Client: The target is a bacterial DUF1795 domain-containing protein: MSTNIESFGISVEVPDGWNGQIFRRPGDAGAQPQAVDEGDSSTFPVVHVGNFWLPAVRGDFGSGAVEQMSHDDVLVCLLEYEPEAASTALFAHEGIPRFTAGDFDPRTMQRSVAGMAGAQAFFRVNGRAFCVYAVVGSYARRSHLAPSVNRVLEGIEIG
The starting minibinder is: GSKEEKEKLAKELKKKLDKFYDKHLGDNENPPPGSRELVVNAEKALDNGRYEAAKEALEMLKKKNPDLADEIDKFIEIAKKILAA

This is the structural model for those sequences.
């Protein structure tokens, strides 16, 4: 049975056995993960979804969590930006993207973790601007893991 | 501007961005979150001829990194030259 979580006009269908959270900073105790450093200060919504336990101390782009990932794990981070960004060329792609295996690259990682790879895209939906940042626990298995990332993305609705 | 001149300037900008990344955004640095992603996006945009998107990524990088604004402005000026070429 999947669980739907919803906050800030973002709805996420979290698969059975997966973990998800929608938050922004600052929030009530327990309403957001503890920041890894001062840069984890997003005042717009952040979504984290993973098929592993998400550590209580983790950054907006998944630092702290990515270091815990195994070869079969994926992490999806969705980060909203200020509304003015939605009218810029950077966020011009309309709609939530999907990733192929070729989109995953070790250099796309926020911080290098041996054997892992990330993918990112900037897009807009309904006048709201986002970056999606996905991490696969094994670069070598990216063809196997990318469908799991896309399954998460298919379960996201932004209103 | 010719296609060849745009591509030459884009390659030069990409080399400068690689050095900027290594100097300020590498694993031993703690940049504002999203900064690495913006540089990678700008480089991919340059590779694909999406020069306005590259410039906008650099503008956002500057907003996130005000202490590096002078250096980033040099990259933005190159992006503007590409667009004007």
């Amino acid at each position: 049975m999947s669980t739907n979580i919803e906050s800030f006009g973002i709805s996420v269908e979290v698969p059975d056995g997966w973990n998800g959270q929608i938050f922004r900073r600052p929030g009530d105790a327990g309403a957001q993960p503890q920041a890894v450093d001062e840069g984890d200060s997003s005042t717009f919504p952040v979504v984290h979804v993973g098929n592993f336990w998400l550590p209580a101390v983790r950054g907006d782009f998944g630092s702290g969590a990515v270091e815990q990932m195994s070869h079969d794990d994926v992490l999806v981070c969705l980060l909203e930006y200020e509304p003015e960004a939605a009218s810029t060329a950077l966020f011009a792609h309309e709609g939530i993207p999907r990733f192929t295996a070729g989109d995953f690259d070790p250099r796309t990682m926020q911080r290098s973790v041996a054997g892992m790879a990330g993918a990112q895209a900037f897009f807009r939906v309904n006048g709201r601007a986002f970056c999606v940042y996905a991490v696969v626990g094994s670069y070598a298995r990216r063809s196997h893991l990318a469908p799991s990332v896309n399954r998460v993305l298919e379960g996201i609705e932004i209103g | 501007g010719s296609k060849e001149e745009k591509e030459k300037l884009a390659k030069e900008l990409k080399k400068k961005l690689d050095k900027f990344y290594d100097k300020h955004l590498g694993d031993n640095e703690n940049p504002p979150p999203g900064s690495r992603e913006l540089v990678v996006n700008a480089e991919k945009a340059l590779d694909n001829g999406r020069y306005e998107a590259a410039k906008e990524a650099l503008e956002m990088l500057k907003k996130k990194n005000p202490d590096l604004a002078d250096e980033i402005d040099k990259f933005i000026e190159i992006a503007k030259k590409i667009l004007a070429a």

Consultant: All structures and binding effects here are computed predictions, and none has been checked by experiment.

Client: G26A with E37Q on the binder: keep or toss, binding-wise?

Consultant: Keep; predicted binding improves greatly, making this mutant the current lead. The starting design has no reliable placement on the target. Now Gln37, in the binder's second helix, rests against the target's Phe61, Gln120 and Tyr133. Its side chain hydrogen-bonds to the target's Thr108 backbone, and its backbone to Gln120. Ala26, in a loop, only grazes the target's Ser112. Removing a charge beside aromatic rings plausibly helps, though neither edit is tested alone.

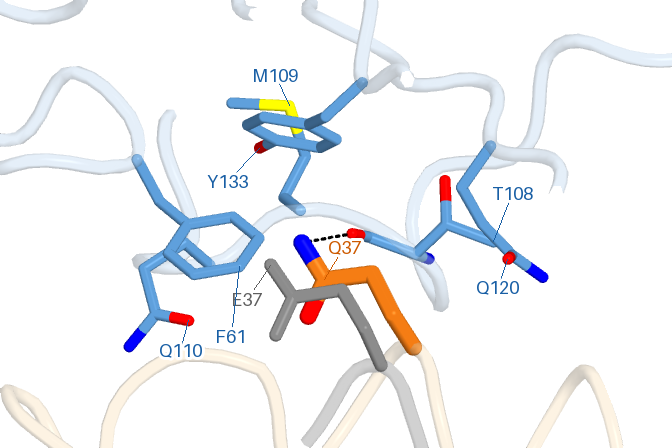
E37Q near the target's Phe61, Thr108, Gln120 and Tyr133, with the old side chain gray, the new one orange and target residues blue. These views use one predicted model apiece and draw its polar contacts as dashes; a bond that most other predictions lack is treated as absent in the text.

Client: What would you expect if E52I were applied?

Consultant: Expect much weaker binding, likely. Glu52, in the third helix, lies against the target's Ala89, and with isoleucine the binder can no longer be placed reliably. That modest contact doesn't explain so large a loss.

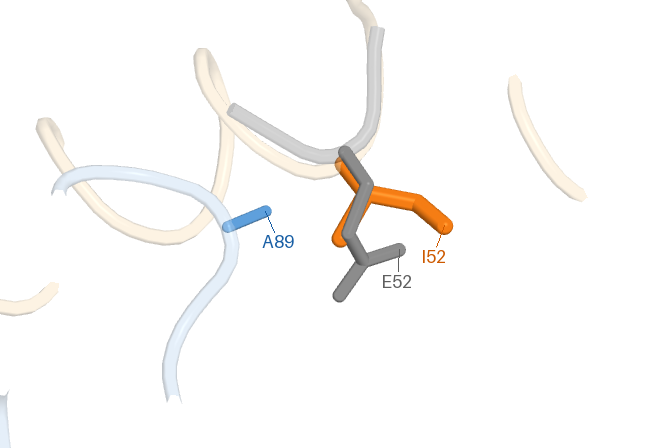
E52I beside the target's Ala89.

Client: Is the P33V mutant predicted to strengthen or weaken binding?

Consultant: Predicted to weaken it. Valine touches the target's Gly39 and Phe61 just as proline does, but the binder's nearby Pro31 loses its backbone hydrogen bond to the target's Gln110. The edit may shift this binder loop.

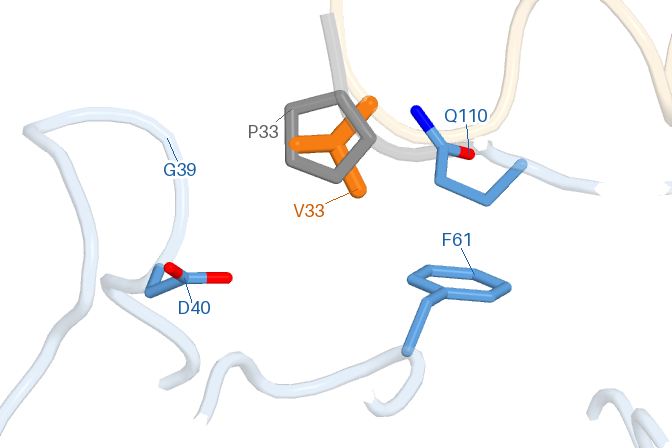
P33V with the target's Gly39, Phe61 and Gln110.

Client: E43L: keep or toss?

Consultant: Toss; modelled binding worsens. Glu43, in the second helix, forms a salt bridge with the target's Arg107. Leucine cannot pair with that positive charge and hardly reaches it, which probably accounts for the loss.

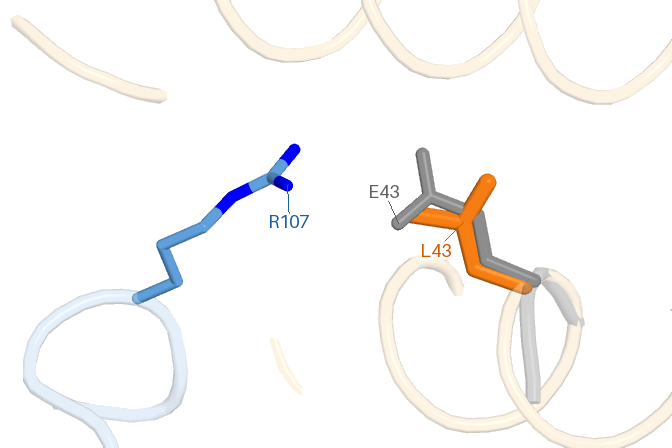
E43L beside the target's Arg107.

Client: What would you expect from Q37L?

Consultant: Expect much stronger binding, probably, so this becomes the current lead. Leucine gives up the side-chain hydrogen bond to the target's Thr108 but nestles among its Phe61, Thr108, Gln110, Gln120 and Tyr133, keeping the backbone bond to Gln120. A nonpolar side chain seems to suit this partly aromatic pocket, even though the binder's Val40 loses touch with Thr108.

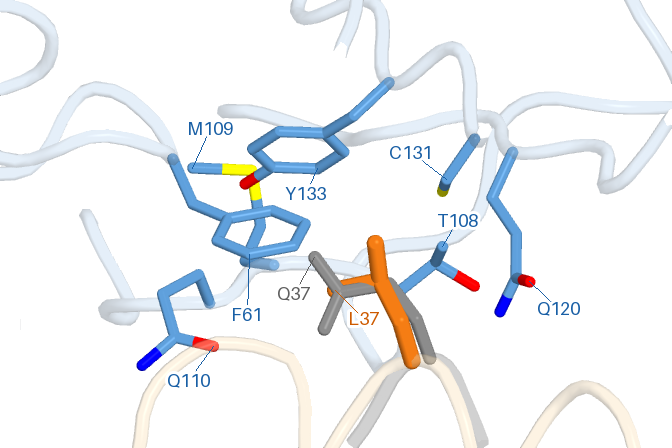
Q37L among the target's Phe61, Thr108, Gln110, Gln120 and Tyr133.

Client: Are E7K, L37Q and K80E together predicted to strengthen or weaken binding?

Consultant: Predicted to weaken it greatly. Binder positions 7 and 80, in the first and fourth helices, make no lasting target contact before or after. Gln37 regains its hydrogen bond to the target's Thr108 but loses leucine's packing against Thr108 and Gln110. That reversal is the likely cause, although the charge swaps could contribute.

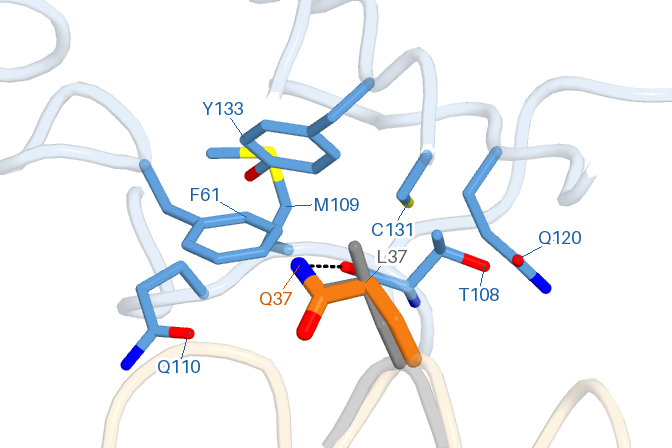
L37Q among the target's Phe61, Thr108, Gln110 and Tyr133.

Client: L37A: keep or toss?

Consultant: Toss; predicted binding worsens sharply. Of leucine's partners on the target, alanine reaches only Gln120, and the binder's Pro31 loses its bond to Gln110. The binder's Val40 and Glu56 pick up contacts with the target's Thr108 and Ala89, but these apparently cannot make up for an underfilled pocket.

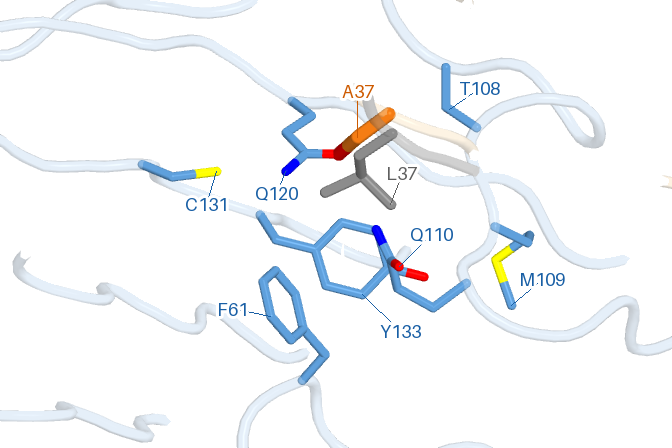
L37A with the target's Phe61, Gln120 and Tyr133.

Client: What would you expect from G1S with L37Q?

Consultant: Expect much weaker binding, likely. The binder's first residue stays clear of the target either way. Gln37 again trades packing for a hydrogen bond to the target's Thr108, and this time the backbone bond to Gln120 goes too, while the binder's Val40 regains Thr108. The repeated loss points to position 37.

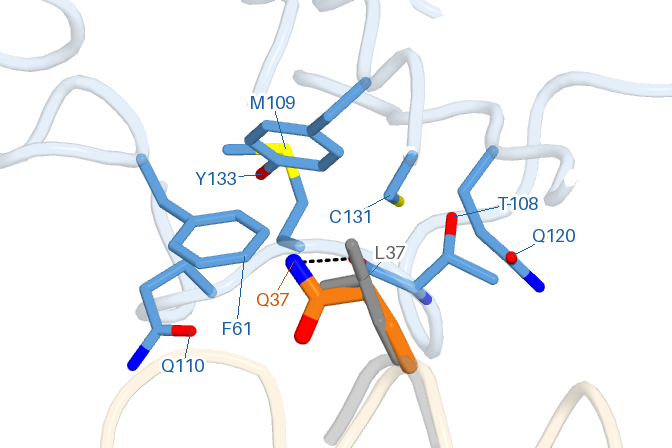
L37Q with the target's Thr108, Gln110 and Gln120.

Client: Is the mutant with K44N, A53Y and M60P predicted to strengthen or weaken binding?

Consultant: Predicted to weaken it greatly, leaving no dependable bound arrangement. In the current lead, Lys44 of the second helix only brushes the target's Asp103. In the third helix, Ala53 meets the target's Ala89, and Met60 lies against its Tyr81, Leu90 and Phe91. Proline could break that helix and tyrosine could crowd Ala89, but the effects can't be separated.

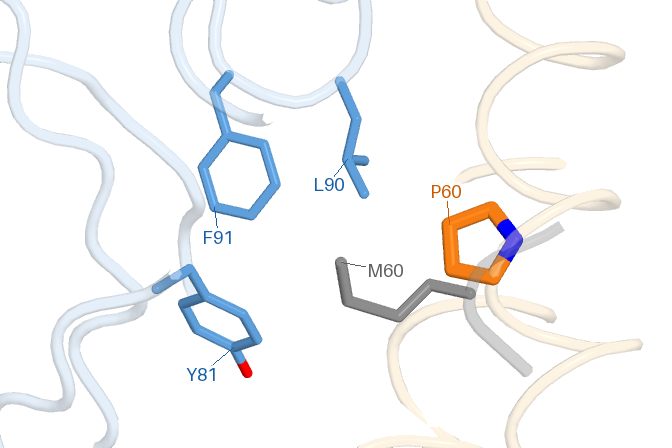
M60P beside the target's Tyr81, Leu90 and Phe91.

Client: N30Y, G34F and K63Y: keep or toss?

Consultant: Toss; computed binding is far worse. In the binder's loop, Tyr30 replaces a hydrogen bond to the target's Arg111 with packing. Phe34 keeps glycine's backbone bond to the target's Gln110 and reaches its Phe61, Tyr81, Phe122 and Cys131. However, Tyr63 in the third helix forfeits a salt bridge with the target's Glu82, and the binder's Pro31, Leu38 and Met60 lose their contacts with Gln110, Phe122 and Tyr81, respectively. The new ring at 34 may displace its neighbors, though any of the edits could be responsible.

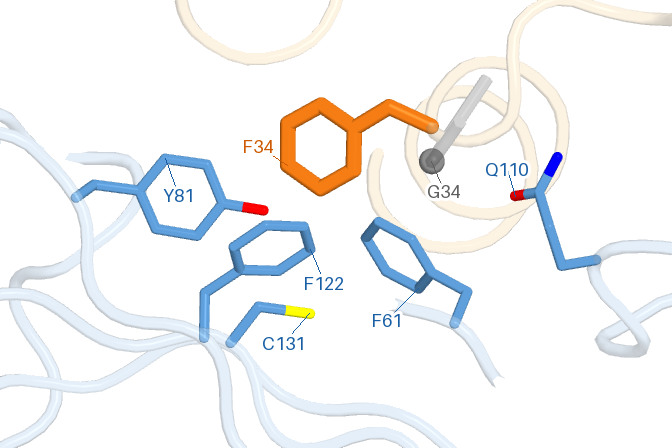
G34F among the target's Phe61, Tyr81, Gln110, Phe122 and Cys131.

Client: What would you expect from L37Q, N41T and E52Q together?

Consultant: Expect stronger binding, probably, and this becomes the current lead. Gln37 now fits against the target's Thr108, Gln110, Gln120 and Tyr133, without leucine's Phe61 contact or backbone bond. Thr41, in the second helix, and Gln52 keep their predecessors' contacts with the target's Phe122 and Ala89. The binder's Arg50 and Glu56 gain hydrogen bonds to the Ala89 backbone, with Glu56 also leaning on that residue. Meanwhile, its Glu56 and Met60 lose packing with the target's Leu90, and its Lys63 loses the salt bridge.

Since L37Q accompanies losses earlier, the gain probably comes from the other edits or the combination, perhaps by resettling the third helix.

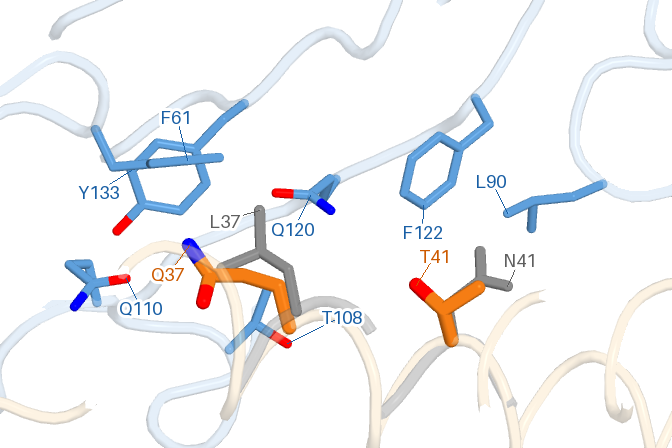
L37Q and N41T with the target's Thr108, Gln110, Gln120, Phe122 and Tyr133.

Client: Is Q52V predicted to strengthen or weaken binding?

Consultant: Neither; predicted binding stays about the same, so Gln52 remains. Valine preserves the contact with the target's Ala89. Isoleucine's poor showing in an earlier background therefore doesn't amount to a rule against branched, nonpolar residues here.

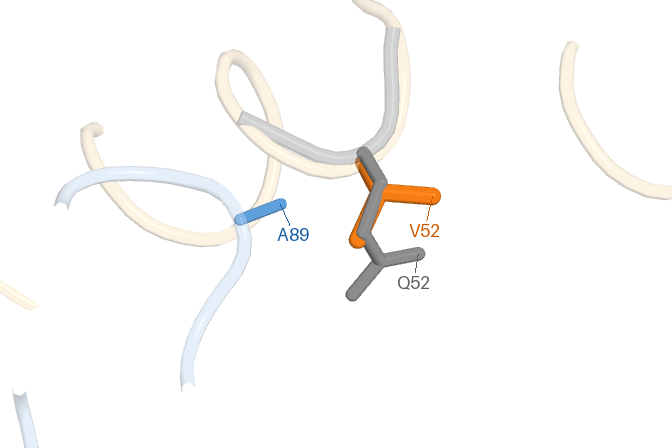
Q52V beside the target's Ala89.

Client: S35L with A53F: keep or toss?

Consultant: Toss; predicted binding drops steeply. Position 35, in the second helix, only skims the target's Gln110 with either residue. Phe53 adds the target's Leu90 to its Ala89 contact, and the second helix gains contacts with Gln110 and Gln120. But the binder's Arg50 and Pro31 lose their hydrogen bonds to Ala89 and Gln110, and its Gln37 leaves Thr108. A ring at 53 may push the binder out of position, though S35L could share the blame.

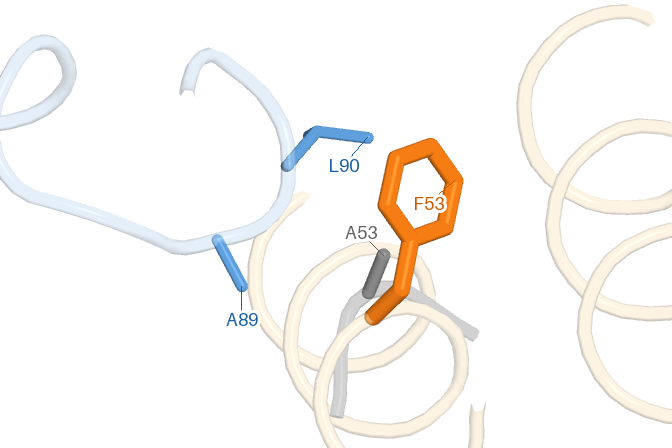
A53F beside the target's Ala89 and Leu90.

Client: What would you expect from E29Y, G34W and R50M?

Consultant: Expect much weaker binding, likely, despite added contacts in these binder loops. Where Glu29 scarcely meets the target's Arg111, tyrosine hydrogen-bonds to its Glu67, Arg111 and Ser112. Trp34 keeps the backbone bond to the target's Gln110, lies against its Phe61, Leu79, Tyr81 and Cys131, and hydrogen-bonds to Tyr81. On the other side, Met50 loses arginine's bond to the target's Ala89, and the binder's Pro33 leaves Gly39. The lost bond or strain from replacing glycine may matter, but the contacts don't settle it.

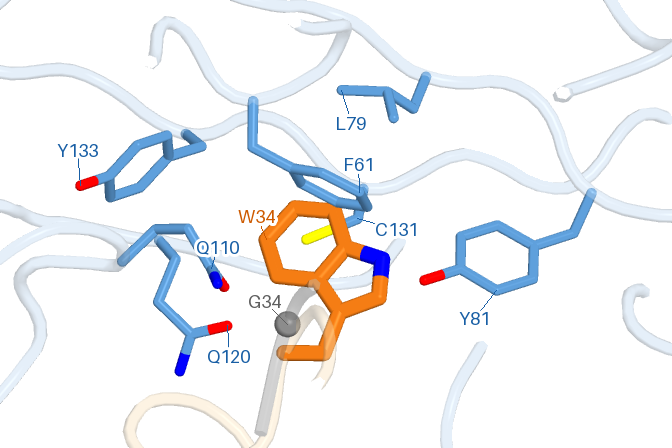
G34W among the target's Phe61, Leu79, Tyr81, Gln110 and Cys131.

Client: Is L38Q predicted to strengthen or weaken binding?

Consultant: Neither; modelled binding is about level, and Leu38 stays. Both side chains rest on the target's Phe122 from the second helix, suggesting that this contact doesn't require a fully nonpolar residue.

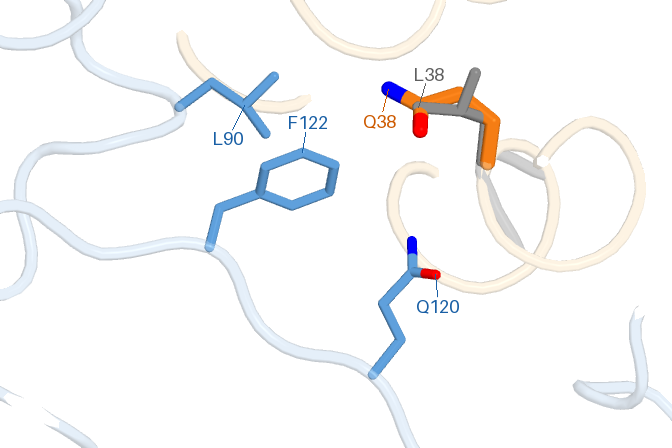
L38Q beside the target's Phe122.

Client: G34A with E43R: keep or toss?

Consultant: Toss; predicted binding is far worse, and the binder's placement becomes uncertain. Arg43 puts a positive charge where glutamate pairs with the target's Arg107, so repulsion is plausible. Ala34 may also restrict the loop where glycine's backbone bonds to the target's Gln110. Either or both could be responsible.

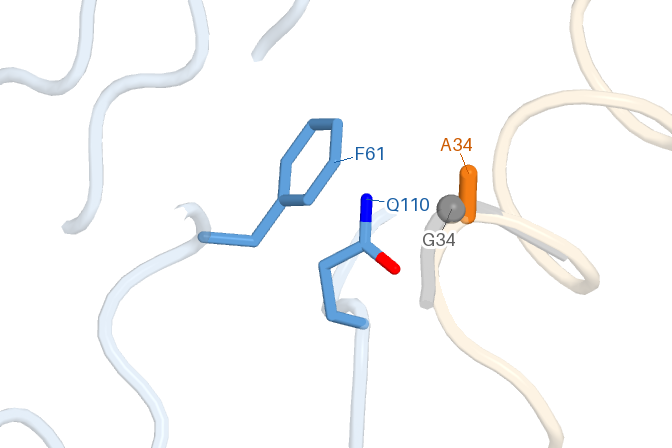
G34A with the target's Phe61 and Gln110.

Client: What would you expect from P33D?

Consultant: Expect roughly unchanged binding, so Pro33 stays. Aspartate keeps the contact with the target's Phe61, loses Gly39 and sits near the like-charged Asp60. Why that is tolerated is unclear, but proline is evidently not essential in this background.

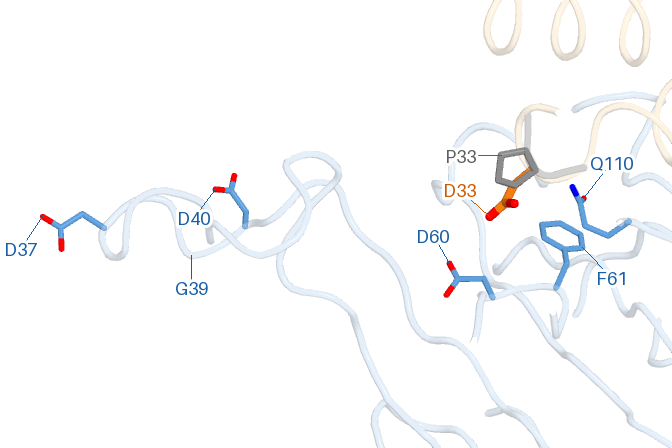
P33D near the target's Gly39, Asp60 and Phe61.

Client: Which design comes out best overall?

Consultant: The current lead, which differs from the start by G26A, E37Q, N41T and E52Q. It is predicted to bind far better than the start, with a confidently modelled interface. Its sequence is: GSKEEKEKLAKELKKKLDKFYDKHLADNENPPPGSRQLVVTAEKALDNGRYQAAKEALEMLKKKNPDLADEIDKFIEIAKKILAA

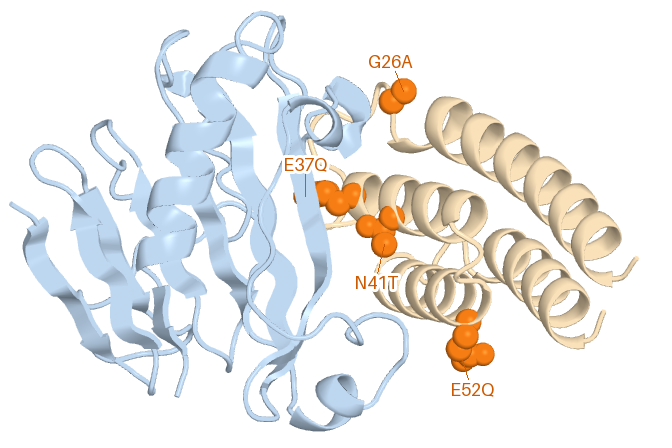
The whole final complex, with the target pale blue, the binder pale orange and side chains that differ from the start as orange spheres.

Client: What does this target want from a binder?

Consultant: The predictions favor an uncharged, medium-sized side chain at binder position 37, filling the pocket around the target's Gln110, Gln120 and Tyr133. Leucine beats glutamine in the direct comparison, while glutamine serves alongside Thr41 and Gln52, a setting where leucine is untested. Alanine appears too small.

They also favor an acid at 43 facing the target's Arg107, which the binder's Asp18, Tyr21 and Val40 engage as well. In the binder's loop, the favored arrangement has Asn30 bonding to the target's Asp37 and Arg111, and the backbones of Pro31 and Gly34 bonding to Gln110. The binder's Leu38 and Thr41 cover the target's Phe122, with glutamine tolerated at 38. Around the third helix, Arg50 and Glu56 supply hydrogen bonds to the target's backbone at Ala89, Ala53 offers a small side chain beside it, and Met60 gives nonpolar contact with Tyr81 and Phe91.

The predictions disfavor losing the acid at 43, valine at 33 and isoleucine at 52. Every mutant that replaces Gly34, enlarges Ala53 or puts proline at 60 also fares much worse, though always with other edits present. Above all, they favor preserving the pocket fit and these polar links over adding bulky rings for extra contact.